# Designing an antibody against a DUF3577 protein

The target is a DUF3577 domain-containing protein from Enterobacterales: MTTHTERKYFDLHTRGLGYVNRLRTVTPKKGSPFMACTIAALRGTVSEPEYTYIDVRVYNAQAVSLLEGCQDALEKKQKVLIAFSIGDIYPECFTYQAGPKKDQCGCSIKGRLIKITTIKIDGHEVYREGAGESQPTDA

The starting antibody Fv, numbered sequentially along each chain: VH: EVQLVQSGAEVKKPGSSVKVSCKASGYTYTFSLMHWVRQAPGQGLEWIGEIITYYDYTNYNQKFKDRATLTVDKSTSTAYMELSSLRSEDTAVYYCARRQLGTLKLRRYIIWGQGTLVTVSS VL: DIQMTQSPSSVSASVGDRVTITCKASQGIFIFRAWYQQKPGKSPKLLIYAGNKLQSGVPSRFSDSGSGTDFTLTISSLQPEDFATYFCQQFYSASYTFGGGTKVEIK

Every structure and binding outcome here is predicted by computation rather than measured.

Step 1. With light-chain Phe32Ala and Tyr49Trp, predicted engagement of the target wanes sharply. In the starting design, Phe32 nestles against target Leu66, Gly69, Cys70, Val126 and Tyr127, while Tyr49 only grazes target Glu68. The variant cannot be placed reliably, so its contacts are unknown. Taking a ring off that largely hydrophobic patch is the likelier cause, though the substitutions come together. Neither is kept.

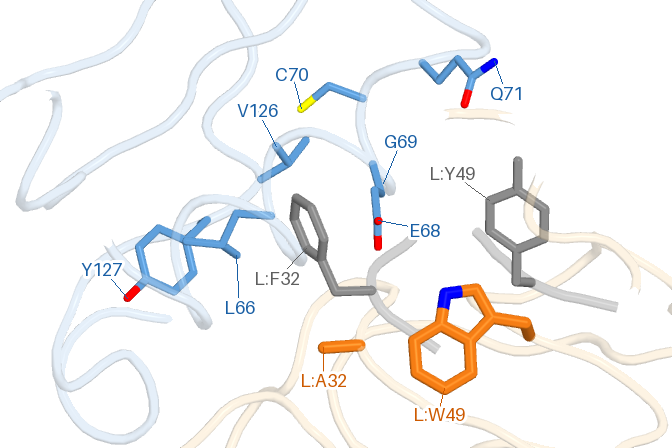
Light-chain Phe32Ala and Tyr49Trp near target Leu66, Glu68 and Tyr127, with old side chains in gray, new ones in orange and target residues in blue. The close-ups each come from a single predicted structure, whose polar contacts are dashed; the discussion ignores those that don't recur across predictions.

Step 2. Heavy-chain Tyr29Phe and Leu106Gly register a drop in predicted affinity. Beforehand, Tyr29 just brushes target Ser32, and Leu106 does the same with target Gln71. These faint contacts do not explain the drop, and the variant has no dependable pose. The starting design stays.

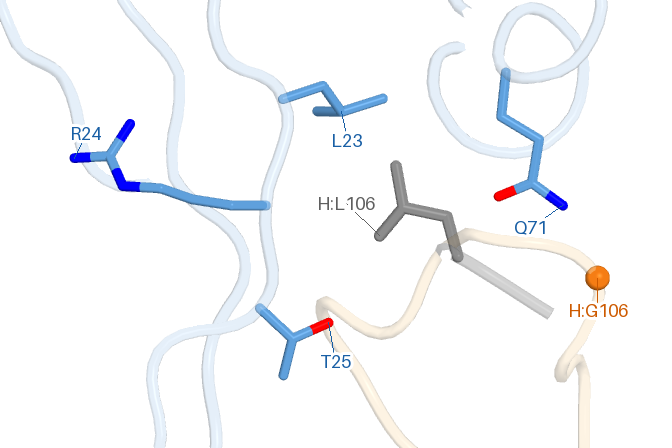
Heavy-chain Leu106Gly laid onto the earlier design's pose, near target Leu23, Arg24, Thr25 and Gln71.

Step 3. The verdict on heavy-chain Tyr55Ser is that predicted binding is much improved. The tyrosine rests against target Tyr59, whereas serine both touches that residue and hydrogen-bonds to its backbone. The pose shifts too: heavy-chain Ser32 bonds to the backbone of target Pro33, heavy-chain Thr53 bonds to target Ser32, and heavy-chain Tyr54 meets target Pro33. The smaller side chain probably lets the CDR-H2 loop settle closer. This becomes the best design so far.

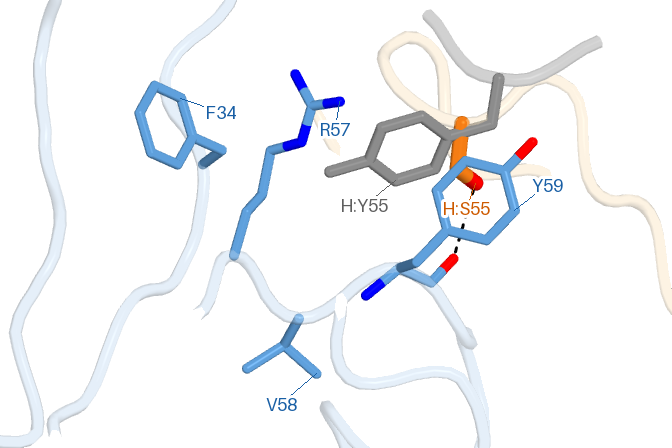
Heavy-chain Tyr55Ser with target Phe34, Arg57, Val58 and Tyr59.

Step 4. The binder takes on light-chain Phe30Asn and Lys53Arg, and its modelled grip tightens. Position 30 touches target Val126 either way. Lys53 scarcely reaches target Asp72 in the current pose, but arginine lies against it and forms salt bridges with both target Asp72 and Glu75. Its broad, positively charged tip plausibly suits this acidic pair, though neither substitution is tested alone. Both are carried forward.

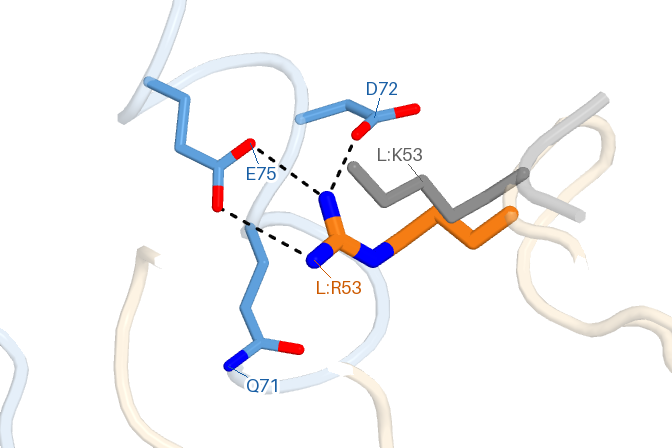
Light-chain Lys53Arg with target Gln71, Asp72 and Glu75.

Step 5. Applied to the best design so far, heavy-chain Tyr54Ala and light-chain Ser93Thr are predicted to disfavor binding. Tyr54 now sits against target Pro33, Phe34 and Val58 and hydrogen-bonds to the target backbone at Met35 and Val58. Alanine merely skims target Ser32 and Tyr59, and heavy-chain Ser32 and Ser55 lose their hydrogen bonds too. Light-chain position 93 hardly touches target Gln62 in either form, so the missing tyrosine is the main suspect. The pair is dropped.

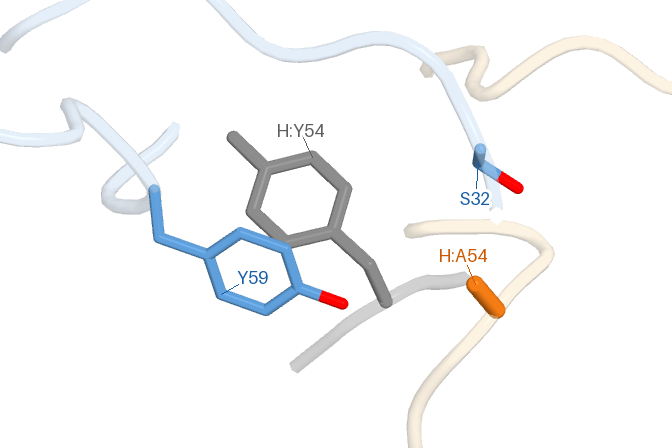
Heavy-chain Tyr54Ala near target Ser32 and Tyr59, with the old binder laid onto the new pose.

Step 6. If light-chain Phe91His is applied, binding is expected to go down. Phenylalanine lies along a target helix at Ser65 and Gly69, and histidine trades that packing for hydrogen bonds to Ser65. Meanwhile heavy-chain Arg99 loses its bond to target Ser65, and light-chain Phe32 and Tyr49 lose their contacts with target Cys70 and Gln71, respectively. New polar bonds apparently cannot replace a well-seated nonpolar ring, and Phe91 stays.

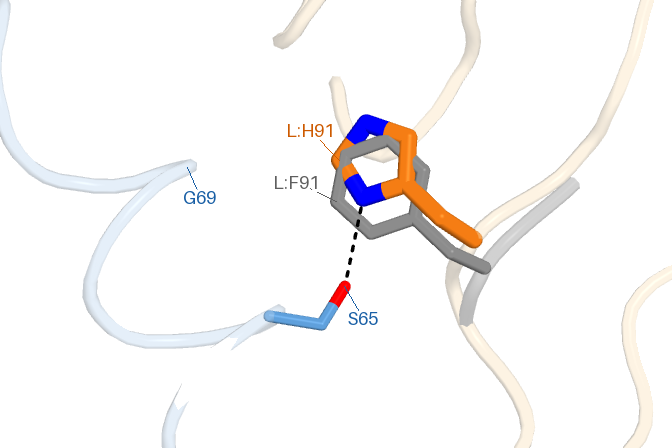
Light-chain Phe91His with target Ser65 and Gly69.

Step 7. With heavy-chain Thr30Asn and Gly102Leu, predicted engagement persists essentially unchanged. Position 30 still touches target Gly31 and Ser32. Position 102 keeps its hydrogen bond to target Thr25, which uses the binder's backbone and so may depend little on the side chain. Neither substitution is adopted.

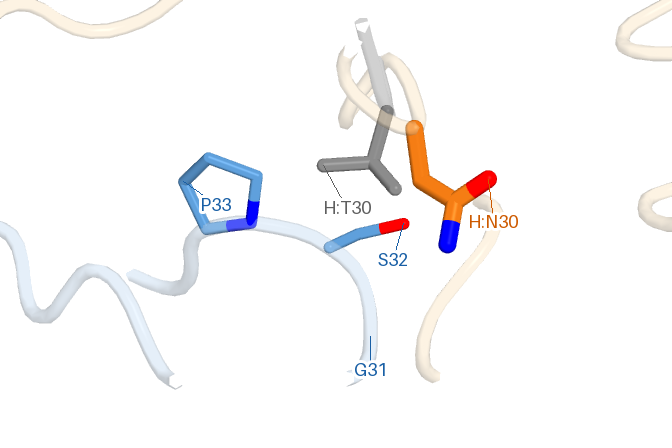
Heavy-chain Thr30Asn with target Gly31, Ser32 and Pro33.

Step 8. Heavy-chain Asn59Phe and Leu101Thr register a fall in predicted affinity. Position 59 has no lasting contact before or after. Leu101 leans on target Thr25, Phe34 and Met35 and bonds to Thr25 through its own backbone, while threonine retains only the packing against Thr25. A shorter, more polar side chain probably covers this greasy spot less well. The pair is set aside.

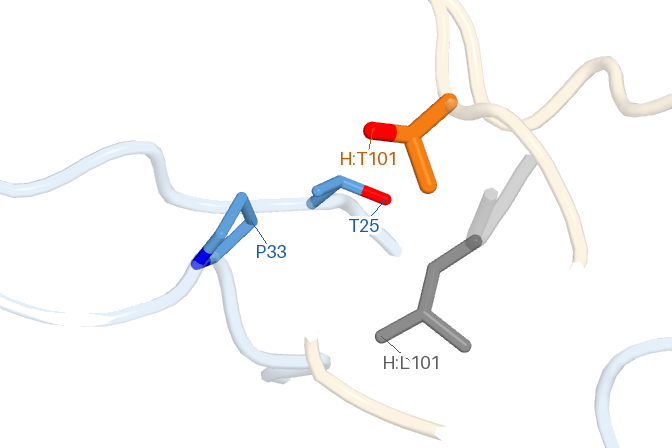
Heavy-chain Leu101Thr near target Thr25 and Pro33, with the old binder laid onto the new pose.

Step 9. For heavy-chain Thr58Ala and light-chain Ala94Val, the computed binding verdict is steady. Position 58 makes no consistent contact, and valine at 94 meets target Gln62 as alanine does. A hydrogen bond appears between heavy-chain Arg108 and target Gln71 as one disappears between light-chain Tyr96 and target Ser65, perhaps an even trade. Neither substitution is kept.

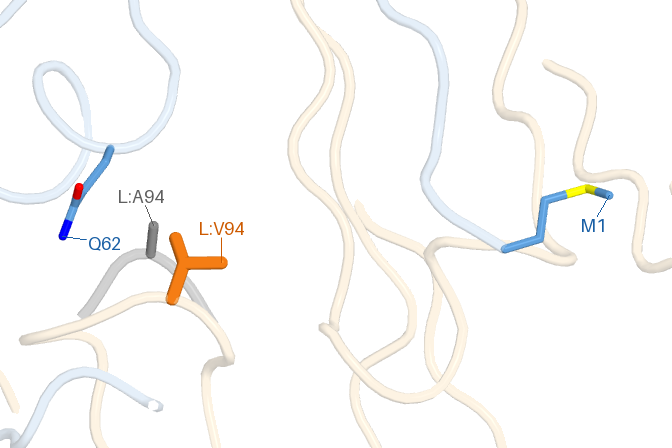
Light-chain Ala94Val with target Met1 and Gln62.

Step 10. The binder takes on heavy-chain Tyr54Phe and light-chain Arg53Phe, and its modelled grip loosens. Phe54 finds target Phe34, Arg57 and Tyr59, but it lacks the hydroxyl, and the bonds to the target backbone at Met35 and Val58 vanish. Phe53 gives up the salt bridges to target Asp72 and Glu75 and holds on to nothing in their place. Either loss could account for the decline, and both substitutions are discarded.

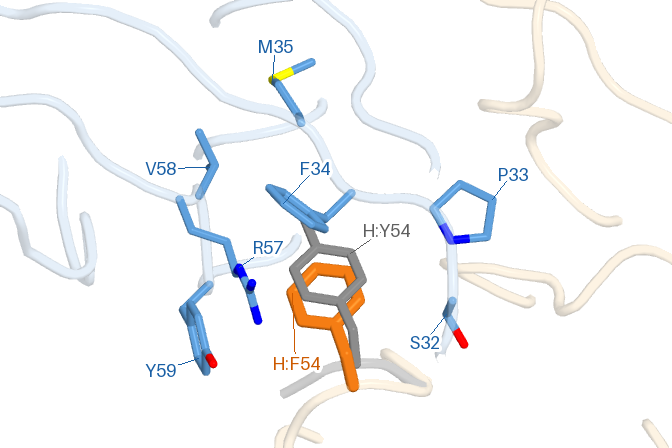
Heavy-chain Tyr54Phe with target Phe34, Met35, Arg57, Val58 and Tyr59.

Step 11. Applied to the best design so far, heavy-chain Tyr54Val and Arg108His are predicted to disfavor binding strongly. Valine reaches only target Ser32, and heavy-chain Phe31, Ser32 and Thr53 lose their hydrogen bonds to that target loop. Histidine at 108 still touches target Glu68 but without arginine's salt bridge, as suits a mostly uncharged side chain. Damage at two sites may explain the size of the fall. Neither is retained.

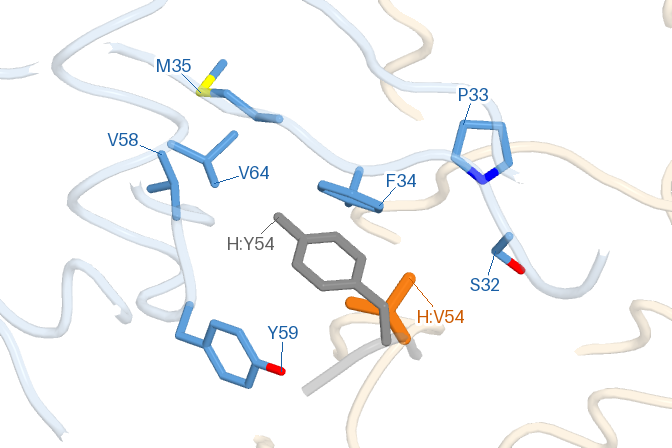
Heavy-chain Tyr54Val with target Ser32, Pro33, Phe34, Met35 and Val58.

Step 12. If heavy-chain Gln100His and light-chain Tyr49Trp are applied, binding is expected to stay about flat. Position 100 loses only a glancing touch on target Glu68. Position 49 exchanges a hydrogen bond to target Gln71 for packing against Glu68. The pair is not adopted, but tolerance of tryptophan here points toward light-chain Phe32Ala as the trouble in step 1.

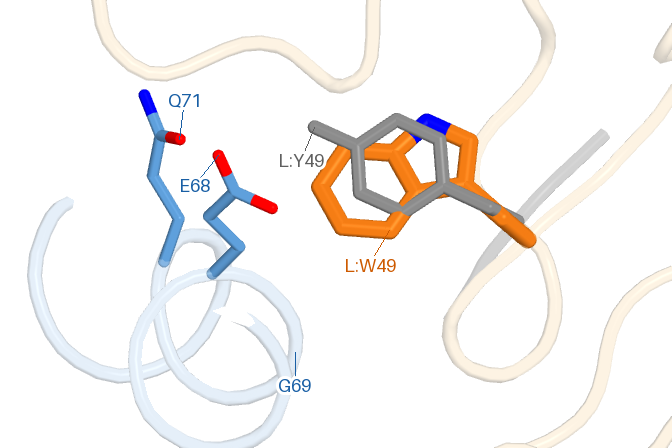
Light-chain Tyr49Trp with target Glu68, Gly69 and Gln71.

Step 13. With light-chain Phe32Ile, predicted engagement wanes steeply. Isoleucine keeps target Leu66 and Tyr127 but lets go of Gly69, Cys70 and Val126. This substitution comes alone, so the effect belongs to position 32. Being hydrophobic is apparently not enough, and the patch seems to need the breadth of a flat ring. Phe32 stays.

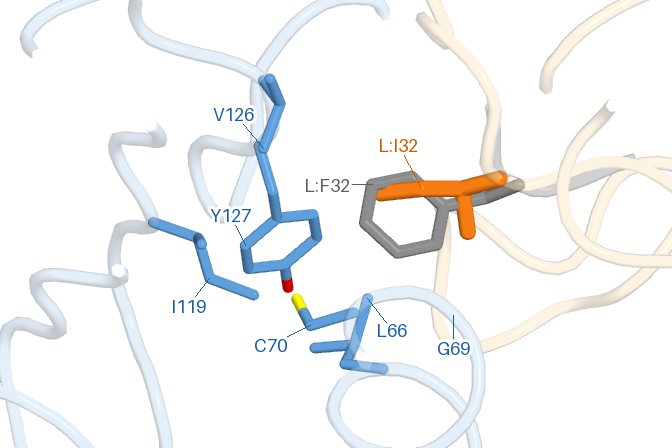
Light-chain Phe32Ile with target Leu66, Gly69, Cys70, Val126 and Tyr127.

Step 14. Heavy-chain Leu104Ile and Leu106Gly register little change in predicted affinity. Leu104 touches target Leu23, Gln71 and Glu75, and isoleucine holds none of them. Position 106, previously without a stable contact, gains a hydrogen bond from its backbone to target Glu75. This stretch of CDR-H3 may be able to rearrange at little cost. The pair is left behind.

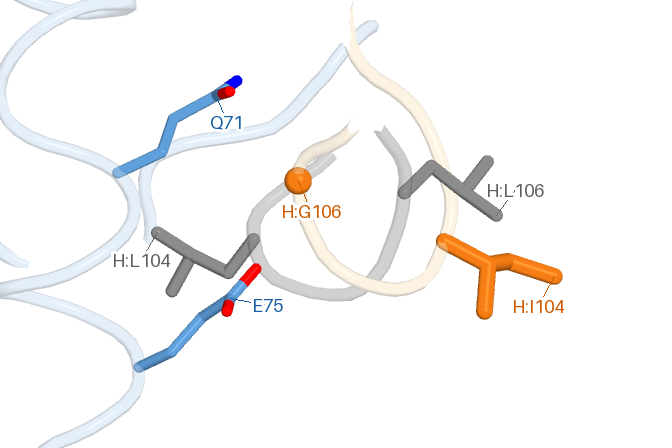
Heavy-chain Leu104Ile and Leu106Gly near target Gln71 and Glu75, with the old binder laid onto the new pose.

Step 15. For heavy-chain Leu104Thr and Lys105Arg, the computed binding verdict is steady. Threonine sheds the same Leu104 contacts, and arginine loses the lysine's slight touch on target Glu75. Together with step 14, this suggests that packing by Leu104 contributes little. Neither substitution is kept.

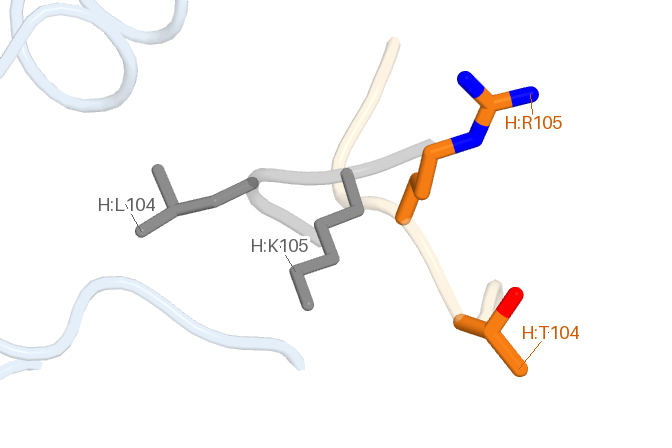
Heavy-chain Leu104Thr and Lys105Arg, with the old binder laid onto the new pose and no target residue close enough to draw.

Step 16. The binder takes on heavy-chain Ile52Leu and Tyr57Asp, and its modelled grip tightens. Both original residues rest on target Asn60 and Ala61. Leucine extends that contact to target Tyr59 and Val64, while aspartate stays against Asn60 and hydrogen-bonds to the backbone of Ala61. That alanine begins a target helix, where exposed backbone amides often welcome a carboxylate. The wider packing, the new bond or both may be responsible, and the pair is carried forward.

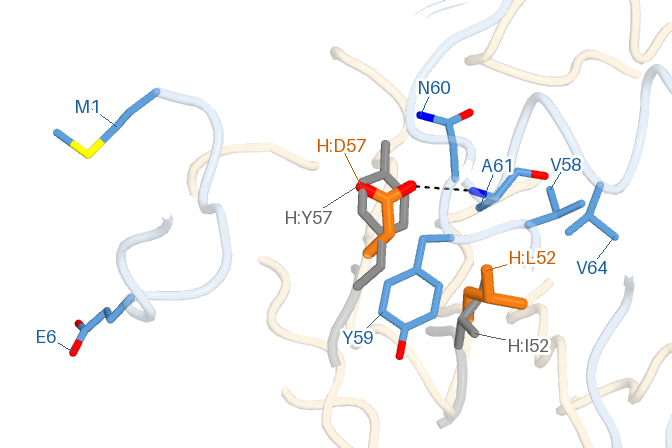
Heavy-chain Ile52Leu and Tyr57Asp with target Tyr59, Asn60, Ala61 and Val64.

The best design overall combines heavy-chain Ile52Leu, Tyr55Ser and Tyr57Asp with light-chain Phe30Asn and Lys53Arg. It is predicted to bind far better than the start, and its interface is modelled with confidence.

Its sequence: VH: EVQLVQSGAEVKKPGSSVKVSCKASGYTYTFSLMHWVRQAPGQGLEWIGEILTYSDDTNYNQKFKDRATLTVDKSTSTAYMELSSLRSEDTAVYYCARRQLGTLKLRRYIIWGQGTLVTVSS VL: DIQMTQSPSSVSASVGDRVTITCKASQGINIFRAWYQQKPGKSPKLLIYAGNRLQSGVPSRFSDSGSGTDFTLTISSLQPEDFATYFCQQFYSASYTFGGGTKVEIK

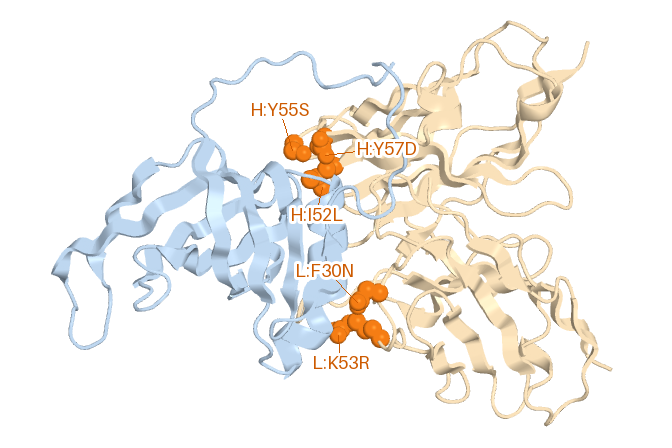
The whole final complex, with the target in pale blue, the binder in pale orange and side chains that differ from the start as orange spheres.

So what does this target want? On the light chain, the predictions favor phenylalanine at 32, spanning the patch around target Leu66, Cys70, Val126 and Tyr127, and another at 91, against target Ser65 and Gly69. They also favor arginine at 53, facing target Asp72 and Glu75, though its gain is seen only alongside asparagine at 30.

On the heavy chain, they favor a small serine at 55 beside a tyrosine at 54, both hydrogen-bonding to the target backbone. Leucine at 52 and aspartate at 57 do well as a pair around target Asn60 and Ala61. Leucine at 101, near target Phe34, and arginine at 108, near target Glu68, look worth preserving, although the evidence for them, as for Tyr54, comes from paired substitutions.

The predictions argue against shrinking light-chain Phe32, making light-chain Phe91 polar, leaving a bulky tyrosine at heavy-chain 55, or stripping heavy-chain Tyr54 of its ring or hydroxyl. The substitutions tried at heavy-chain 30, 58, 100, 102, 104 and 105 and light-chain 94 make little predicted difference.